The target is a PsbP C-terminal domain-containing protein from Actinomycetota.

Target sequence: MSALQAEANSAATGDIPDNQVFITFRNPAAHYVLKYPEGWAQQGAGGKVTFRDKNNIVRVVVTSGALPTKEGVRGQVGRLSGATLRGSPRQLTIAGTPALALVYATQSAPNPVTGKRVTLVVDRYYLAHRGKLAVVDLGTPEGVDNVDAYRLMIESFRWR

Starting minibinder sequence: QRLRFSKAEKERIRRAYHRATQALHRELERRKSSGRPLPPAVEYLLQQAFSDMRDKLYALLAQ

Here is the predicted structure of the unmutated complex.
């Protein structure tokens, strides 16, 4: 198997390639910028935007609010249908701003051709600034390693 | 025969593909907003085909 074919086969499973170019999405209505992979489908505007490719999904929802507590976010995940929290929420700093992070597992929508679902592992981040709250979900099929790409994306988030 | 691309050629190829993907997505959104969406399986297959083509382009550009 050639290196070209091996790379194409790996990318077909949802792996973001090492040479992926990231471009800037600017959202003046919701007051943030974020980098995302060039070539991914972008949908929505304002307070809810998604970026998709294969079974990968990155979603940004912006509302009014303050950073929630760890207990509050556990409750939020518990109310998501079909979602299971993995580990515990943790506090961290992203670009100098206090944030919360957690991981949950859920099921995809059924594939419209095959009817099959995949388990998605979602990294969820809560980022607050001046009465605005962003919830950023970065979802990958279980068994697919997009850790470095998703770290680049969340660390690129900036309020504007 | 091995293909080699300059940095500028790689960028042009990526931009062309990105524009094509954006055009597909705009057409799918336009059809939904006008009440004439494509069947879900057809939308899925079109989006999958574009994603697979990107994978092949990235593999080619990586050499």
């Amino acid at each position: 198997m050639s290196a070209l074919q091996a790379e194409a086969n790996s990318a077909a499973t949802g792996d973001i390639p090492d040479n992926q170019v990231f471009i800037t999405f600017r959202n003046p209505a919701a007051h943030y910028v974020l980098k995302y992979p060039e070539g991914w489908a972008q949908q929505g505007a304002g307070g809810k935007v998604t970026f998709r490719d294969k079974n990968n999904i990155v979603r940004v929802v912006v509302t009014s609010g303050a950073l929630p507590t760890k207990e509050g976010v556990r409750g939020q995940v518990g109310r998501l249908s079909g979602a299971t929290l993995r580990g515990s929420p943790r506090q961290l700093t992203i670009a100098g701003t206090p944030a919360l992070a957690l991981v949950y597992a859920t099921q995809s929508a059924p594939n419209p051709v095959t009817g099959k679902r995949v388990t998605l592992v979602v990294d969820r981040y809560y980022l607050a600034h001046r009465g605005k709250l962003a919830v950023v979900d970065l979802g990958t099929p279980e068994g697919v390693d997009n850790v470095d790409a998703y770290r680049l994306m969340i660390e690129s988030f900036r309020w504007r | 025969q091995r293909l080699r691309f300059s940095k500028a050629e790689k960028e042009r190829i990526r931009r062309a593909y990105h524009r094509a993907t954006q055009a597909l997505h705009r057409e799918l959104e336009r059809r939904k907003s006008s009440g004439r969406p494509l069947p879900p399986a057809v939308e899925y297959l079109l989006q999958q085909a574009f994603s697979d083509m990107r994978d092949k382009l990235y593999a080619l550009l990586a050499q």

All structures and effects on binding described here are predicted by a model, and none has been measured in an experiment.

The first candidate makes the change R14→N in the binder's first helix, where the arginine rests against target V21. The result is a predicted loss, and the starting sequence remains the working design. The asparagine only grazes target V21 and E38, probably because it is too short to cover the distance that arginine spans.

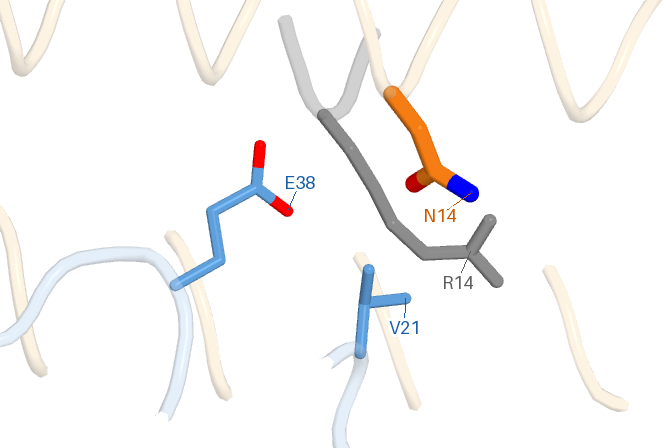
The change R14→N, with the old side chain in gray, the new one in orange and target V21 and E38 in blue. In every panel, a dashed line is a polar contact in that particular model; the discussion ignores those that don't recur across predictions.

In the second helix, Y44→S replaces a tyrosine that hydrogen bonds to target N111 and lies along the loop formed by N111, P112 and V113. By the model, this candidate is less likely to bind, and it is set aside. Serine keeps only the contact with P112. Both residues carry a hydroxyl, so the loop seems to need the reach and broad surface of the ring.

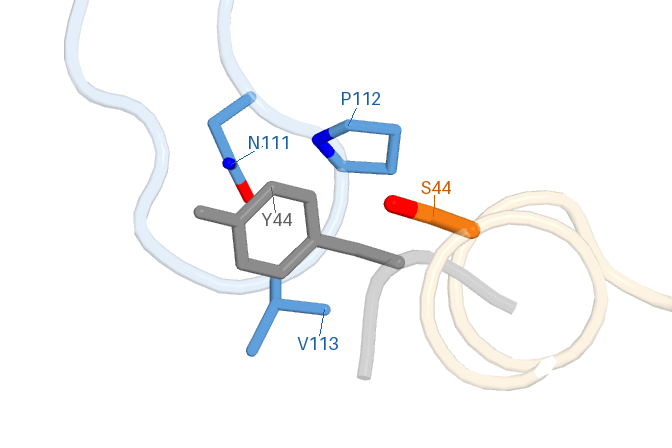
The change Y44→S beside target N111, P112 and V113.

The next candidate combines H25→Q, A62→T and Q63→F. Binder H25, in the first helix, touches target A41. At the end of the chain, A62 brushes target N19 and Q63 has no steady partner. The score is essentially unchanged, and the working design stays. Q25 retains A41 and hydrogen bonds to target Q43, while T62 settles against N19 and F63 reaches target L4. Added contacts evidently do not guarantee a predicted gain.

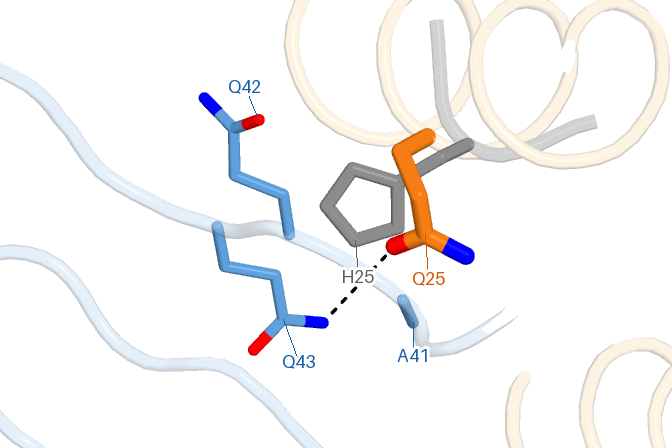
The change H25→Q near target A41, Q42 and Q43.

H25→Y changes only the histidine that sits against target A41. This is expected to help, and it enters the working design. The tyrosine covers both A41 and Q43, suggesting that a larger ring suits this target strand. Elsewhere, binder H18 gains contacts with target Y36 and G39, while binder Y58 loses contacts with target N19 and Q20, so some of the benefit may come from a resettling of the interface.

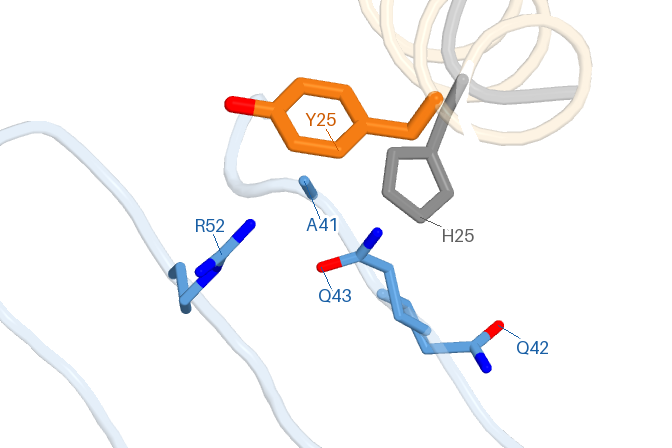
The change H25→Y with target A41, Q42, Q43 and R52.

R14→K and Q48→Y alter one position in each helix. R14 now touches target V21 and forms a salt bridge with target E38, whereas Q48 scarcely reaches target K54. The pair is inferior by the score and is dropped. K14 makes only glancing contact with V21 and E38, Y48 skims target A8, and binder D52 loses its salt bridge to target K54. Positive charge alone may not replace arginine's reach, although either change could be responsible.

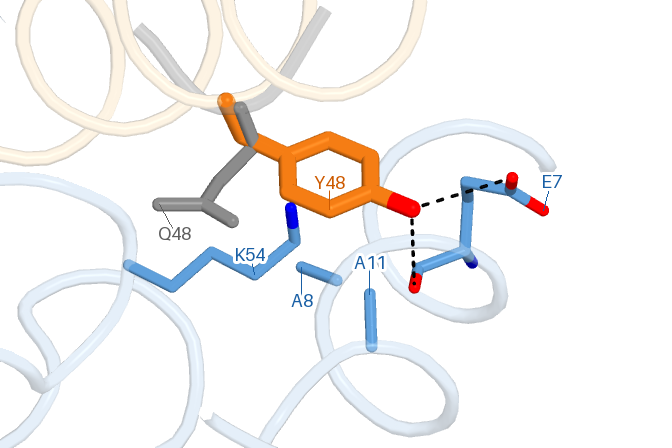
The change Q48→Y among target E7, A8, A11 and K54.

H18→F, S51→Q and R54→H come together. In the first helix, H18 nestles among target I23, Y36, E38 and G39, hydrogen bonding to Y36 and the G39 backbone. In the second, S51 hydrogen bonds to target D53 and K54, while R54 pairs with D53 and bonds to the G39 backbone. A large predicted loss follows, and nothing is kept. The model cannot place this binder with confidence, so its contacts are unknown. Disturbing so many polar interactions at once is a plausible cause.

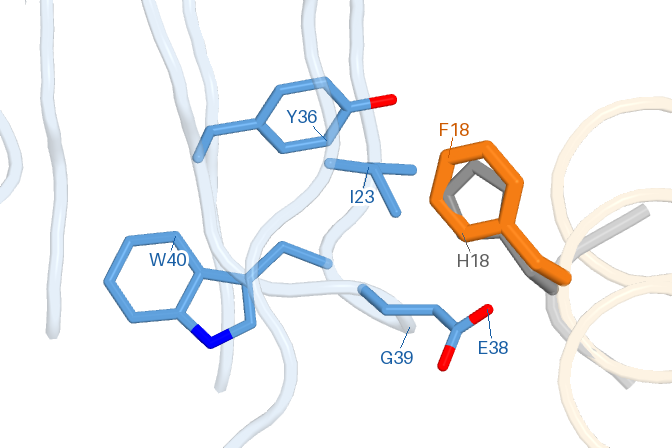
The change H18→F, laid onto the working design's pose, with target I23, Y36, E38 and G39.

Another candidate shortens two side chains in the first helix, through H18→T and E29→D. H18 occupies the patch around target Y36, and E29 hydrogen bonds to target Q43. The model finds this candidate more likely to bind, and it becomes the working design. T18 hydrogen bonds to target E38, and D29 touches Q43 while bonding to the backbone of target G44. Binder Y17 gains target E38 and G39, and binder Y25 trades Q43 for target W40. These contacts apparently outweigh the loss of binder Q22's hydrogen bonds to the target backbone, but neither change can be credited alone.

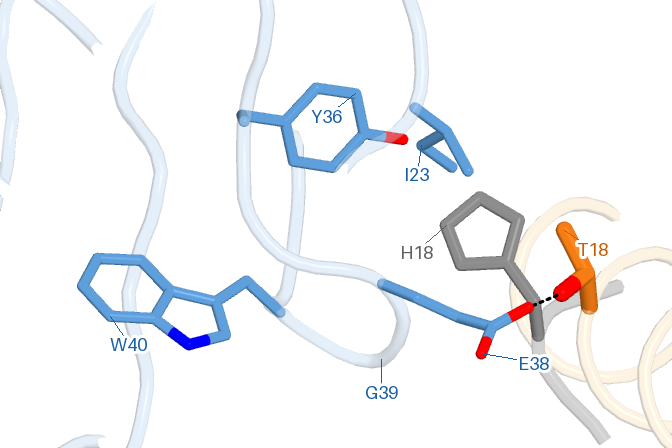
The change H18→T facing target I23, Y36, E38 and G39.

A16→S, T18→H and Y25→H all fall in the first helix. A16 has no lasting contact, T18 bonds to target E38, and Y25 lies over target W40 and A41. Together the changes are expected to hurt considerably, and they are discarded. H18 regains target I23 and Y36, but H25 touches only A41, binder Y17 loses its contacts, and D29 exchanges its bond to target G44 for one to Q43. Losing aromatic packing at both 17 and 25 may be the main cost.

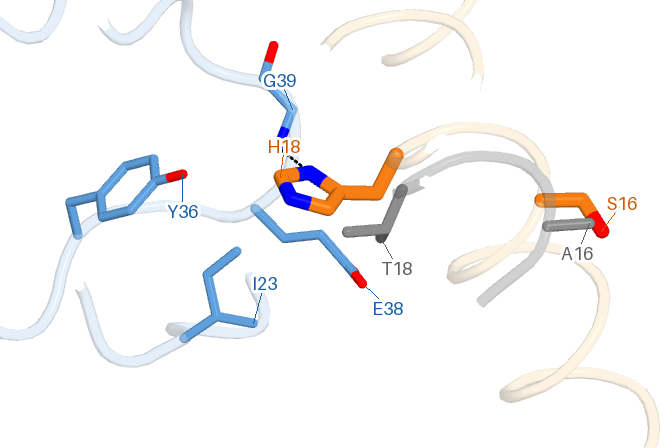
The changes T18→H and A16→S with target I23, Y36, E38 and G39.

R14→P, K32→Y and R54→L each remove a positive charge. R14 and R54 form salt bridges with target E38 and D53, respectively, and K32, late in the first helix, hydrogen bonds to target Q43. This candidate is far inferior by the score and goes no further. No reliable arrangement of the complex emerges. Proline tends to disrupt a helix, and neither it nor leucine can pair with an acid, so several causes are possible.

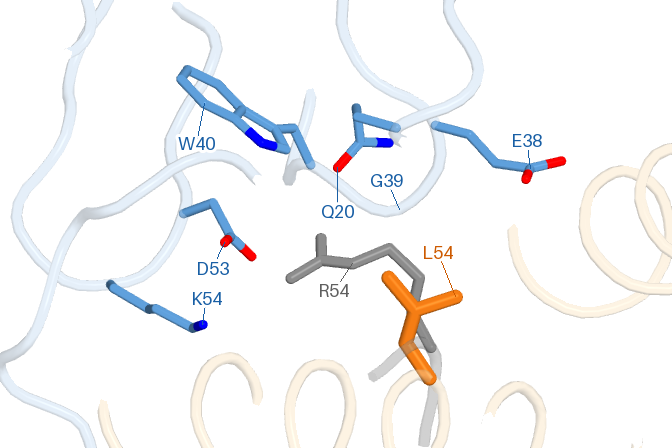
The change R54→L, overlaid on the working design's pose, near target E38, G39, D53 and K54.

Y17→Q and K32→R act on the first helix, where Y17 leans on target E38 and G39 and K32 bonds to target Q43. Binding is much less likely, by the model, so the working design stands. Q17 finds no steady partner and R32 hardly reaches Q43. Binder Y25 also loses target W40, and D29 its bond to target G44. The helix seems to loosen along its length, though the two changes cannot be separated here.

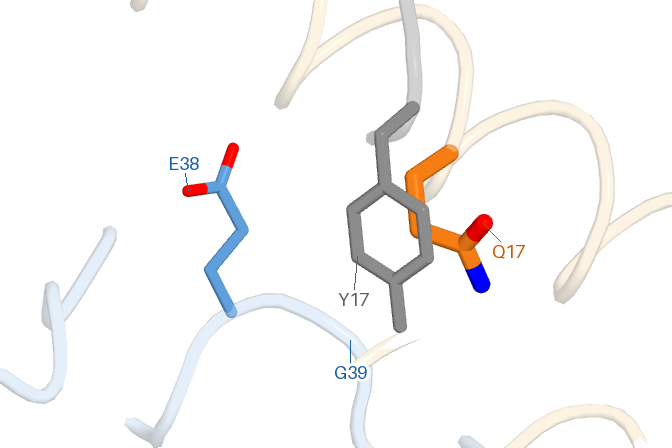
The change Y17→Q next to target E38 and G39.

Y17→Q is now paired with R54→K. Y17 touches target E38 and G39, while R54 bonds to the E38 backbone and forms a salt bridge with target D53. The prediction is neither a gain nor a loss, and the pair is not adopted. Q17 hydrogen bonds to the G39 backbone, and the binder's new lysine preserves the bridge to D53. The binder shifts, giving up T18's contacts with E38 but gaining others at target A41 and Q42, an exchange that may roughly balance.

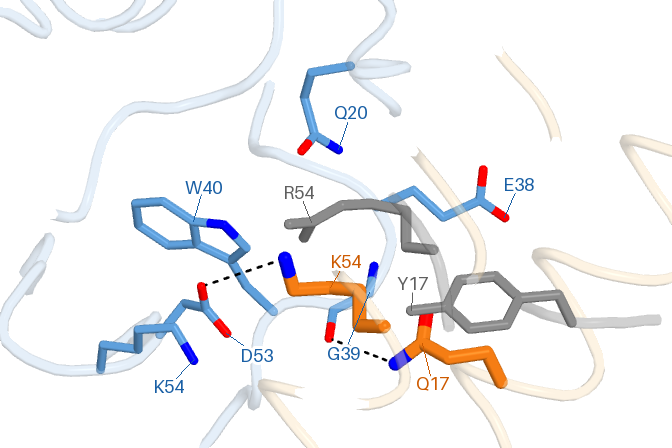
The changes R54→K and Y17→Q with target E38, G39, D53 and K54.

E11→R, Y17→Q and T18→H form the next candidate. Within the first helix, E11 has no stable target contact, Y17 rests on target E38 and G39, and T18 bonds to E38. The combination is superior by the score, and all three changes are carried forward. H18 fits among target I23, Y36, E38 and G39, with hydrogen bonds to Y36 and the G39 backbone. Binder T21 and Q22 gain target A41, and Q22 bonds to the backbone of target Q42, although D29 and K32 lose hydrogen bonds. Since R11 and Q17 make little or no contact, histidine is the likeliest contributor. Its earlier return accompanied a large predicted loss, so its value may depend on its neighbors.

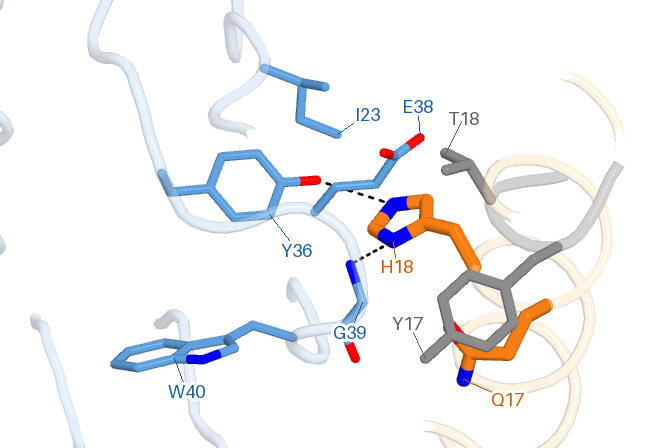
The changes T18→H and Y17→Q beside target I23, Y36, E38 and G39.

H18→L and Q48→V put nonpolar side chains in place of that hydrogen-bonded histidine and a second-helix glutamine that just brushes target A11 and K54. The predicted loss is large, and both are rejected. L18 touches only target E38, while V48 meets target E7 and A11. Binder T21 and Q22 lose their hold on target A41. Leucine has neither a flat ring nor side-chain hydrogen bonds, which could explain the result, though valine may share the blame.

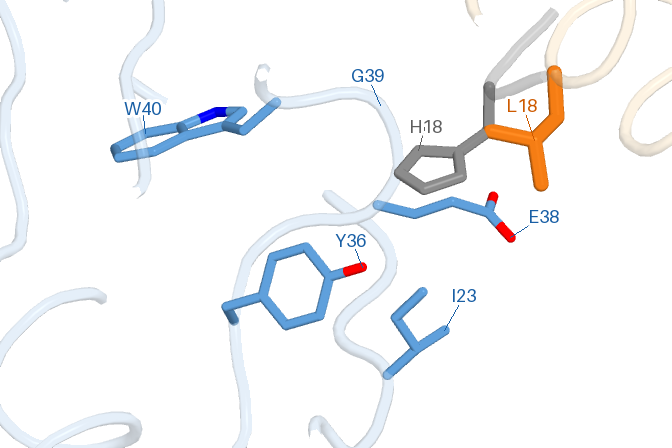
The change H18→L among target I23, Y36, E38 and G39.

R4→S alters a loop residue with no steady target contact, and S51→V replaces the second-helix serine that hydrogen bonds to target D53 and K54. The model makes this pair far less likely to bind, and it is not retained. S4 remains free, V51 merely rests against target K54, and binder Y25 loses contact with target R52. The likelier culprit is valine, which puts a branched nonpolar group where a hydroxyl served two charged partners.

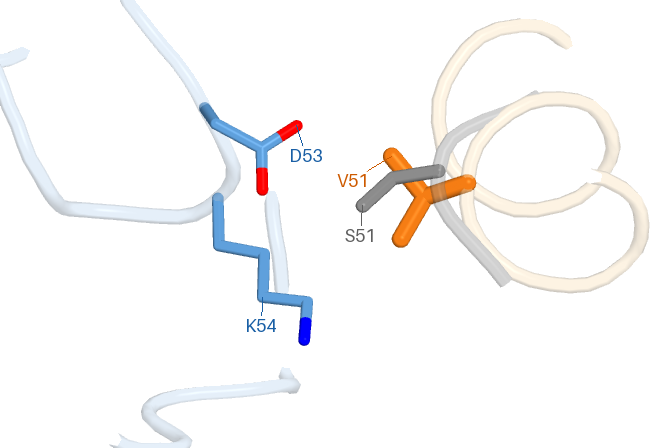
The change S51→V opposite target D53 and K54.

Y25→H is tried with P37→A. Y25 spans target A41, Q43 and R52, while P37, in the loop between the helices, makes no lasting contact. The candidate is about level by the score, leaving the working design in place. H25 keeps A41 and Q43 but not R52, and A37 stays clear of the target. In this setting, the smaller ring may cover enough of the strand.

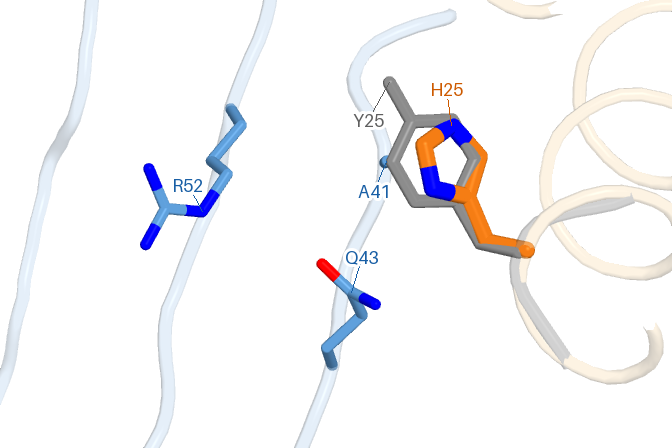
The change Y25→H with target A41, Q43 and R52.

Q17→F and K32→R in the first helix are joined by Q47→R in the second. Q17 lightly touches target G39, and the other two now have no steady partners. These changes are expected to hurt badly, and none is kept. F17 finds no stable contact, while R32 and R47 only graze target Q43 and A41, respectively. Binder Y58 gains contacts, but H18 loses its hydrogen bond to target Y36 and its packing against Y36 and G39. The bulkier side chains may unseat the histidine indirectly.

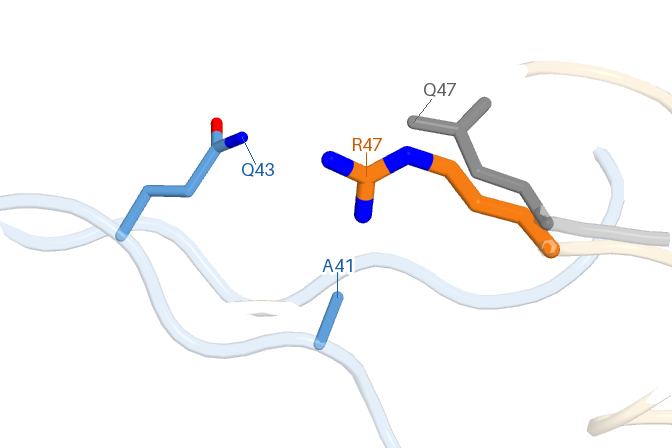
The change Q47→R near target A41 and Q43.

The best design overall carries E11→R, Y17→Q, H25→Y and E29→D. It is far superior to the start by the score, and its interface is predicted with confidence.

Final minibinder sequence: QRLRFSKAEKRRIRRAQHRATQALYRELDRRKSSGRPLPPAVEYLLQQAFSDMRDKLYALLAQ

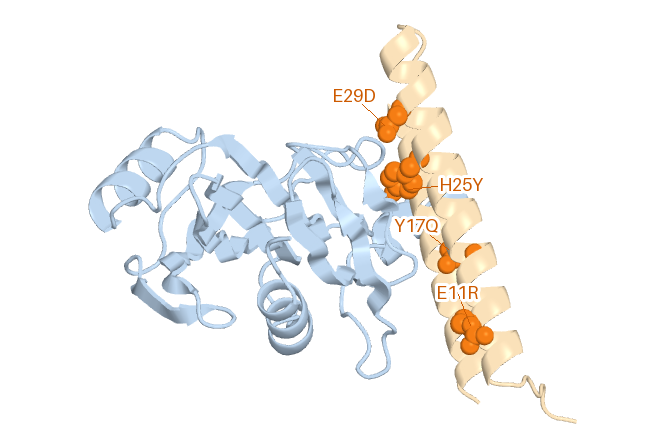
The whole final complex, with the target in pale blue, the binder in pale orange and the side chains that differ from the start as orange spheres.

The predictions favor a first helix that follows the target from Y36 to Q43. Binder position 14 suits arginine, long enough to touch target V21 and pair with E38. Position 18 suits a hydrogen-bonding side chain, with histidine filling the patch around target Y36 and threonine workable in another setting. Binder T21, Q22 and a ring at 25, tyrosine being the safer choice, cover target A41 to Q43, and D29 adds a hydrogen bond to Q43.

On the second helix, the model favors tyrosine at 44 against target N111 to V113, and a small hydroxyl at 51 beside target D53 and K54. Around that serine, a positive residue at binder position 54 pairs with D53, while binder D52 and D55 pair with target K54. The predictions argue against shortening 14 or 44 and, on the evidence of combined changes, against nonpolar residues at 18, 51 or 54, proline within the first helix, and arginine at 32. Extra contacts at the edges do not appear to make up for disturbing these central interactions.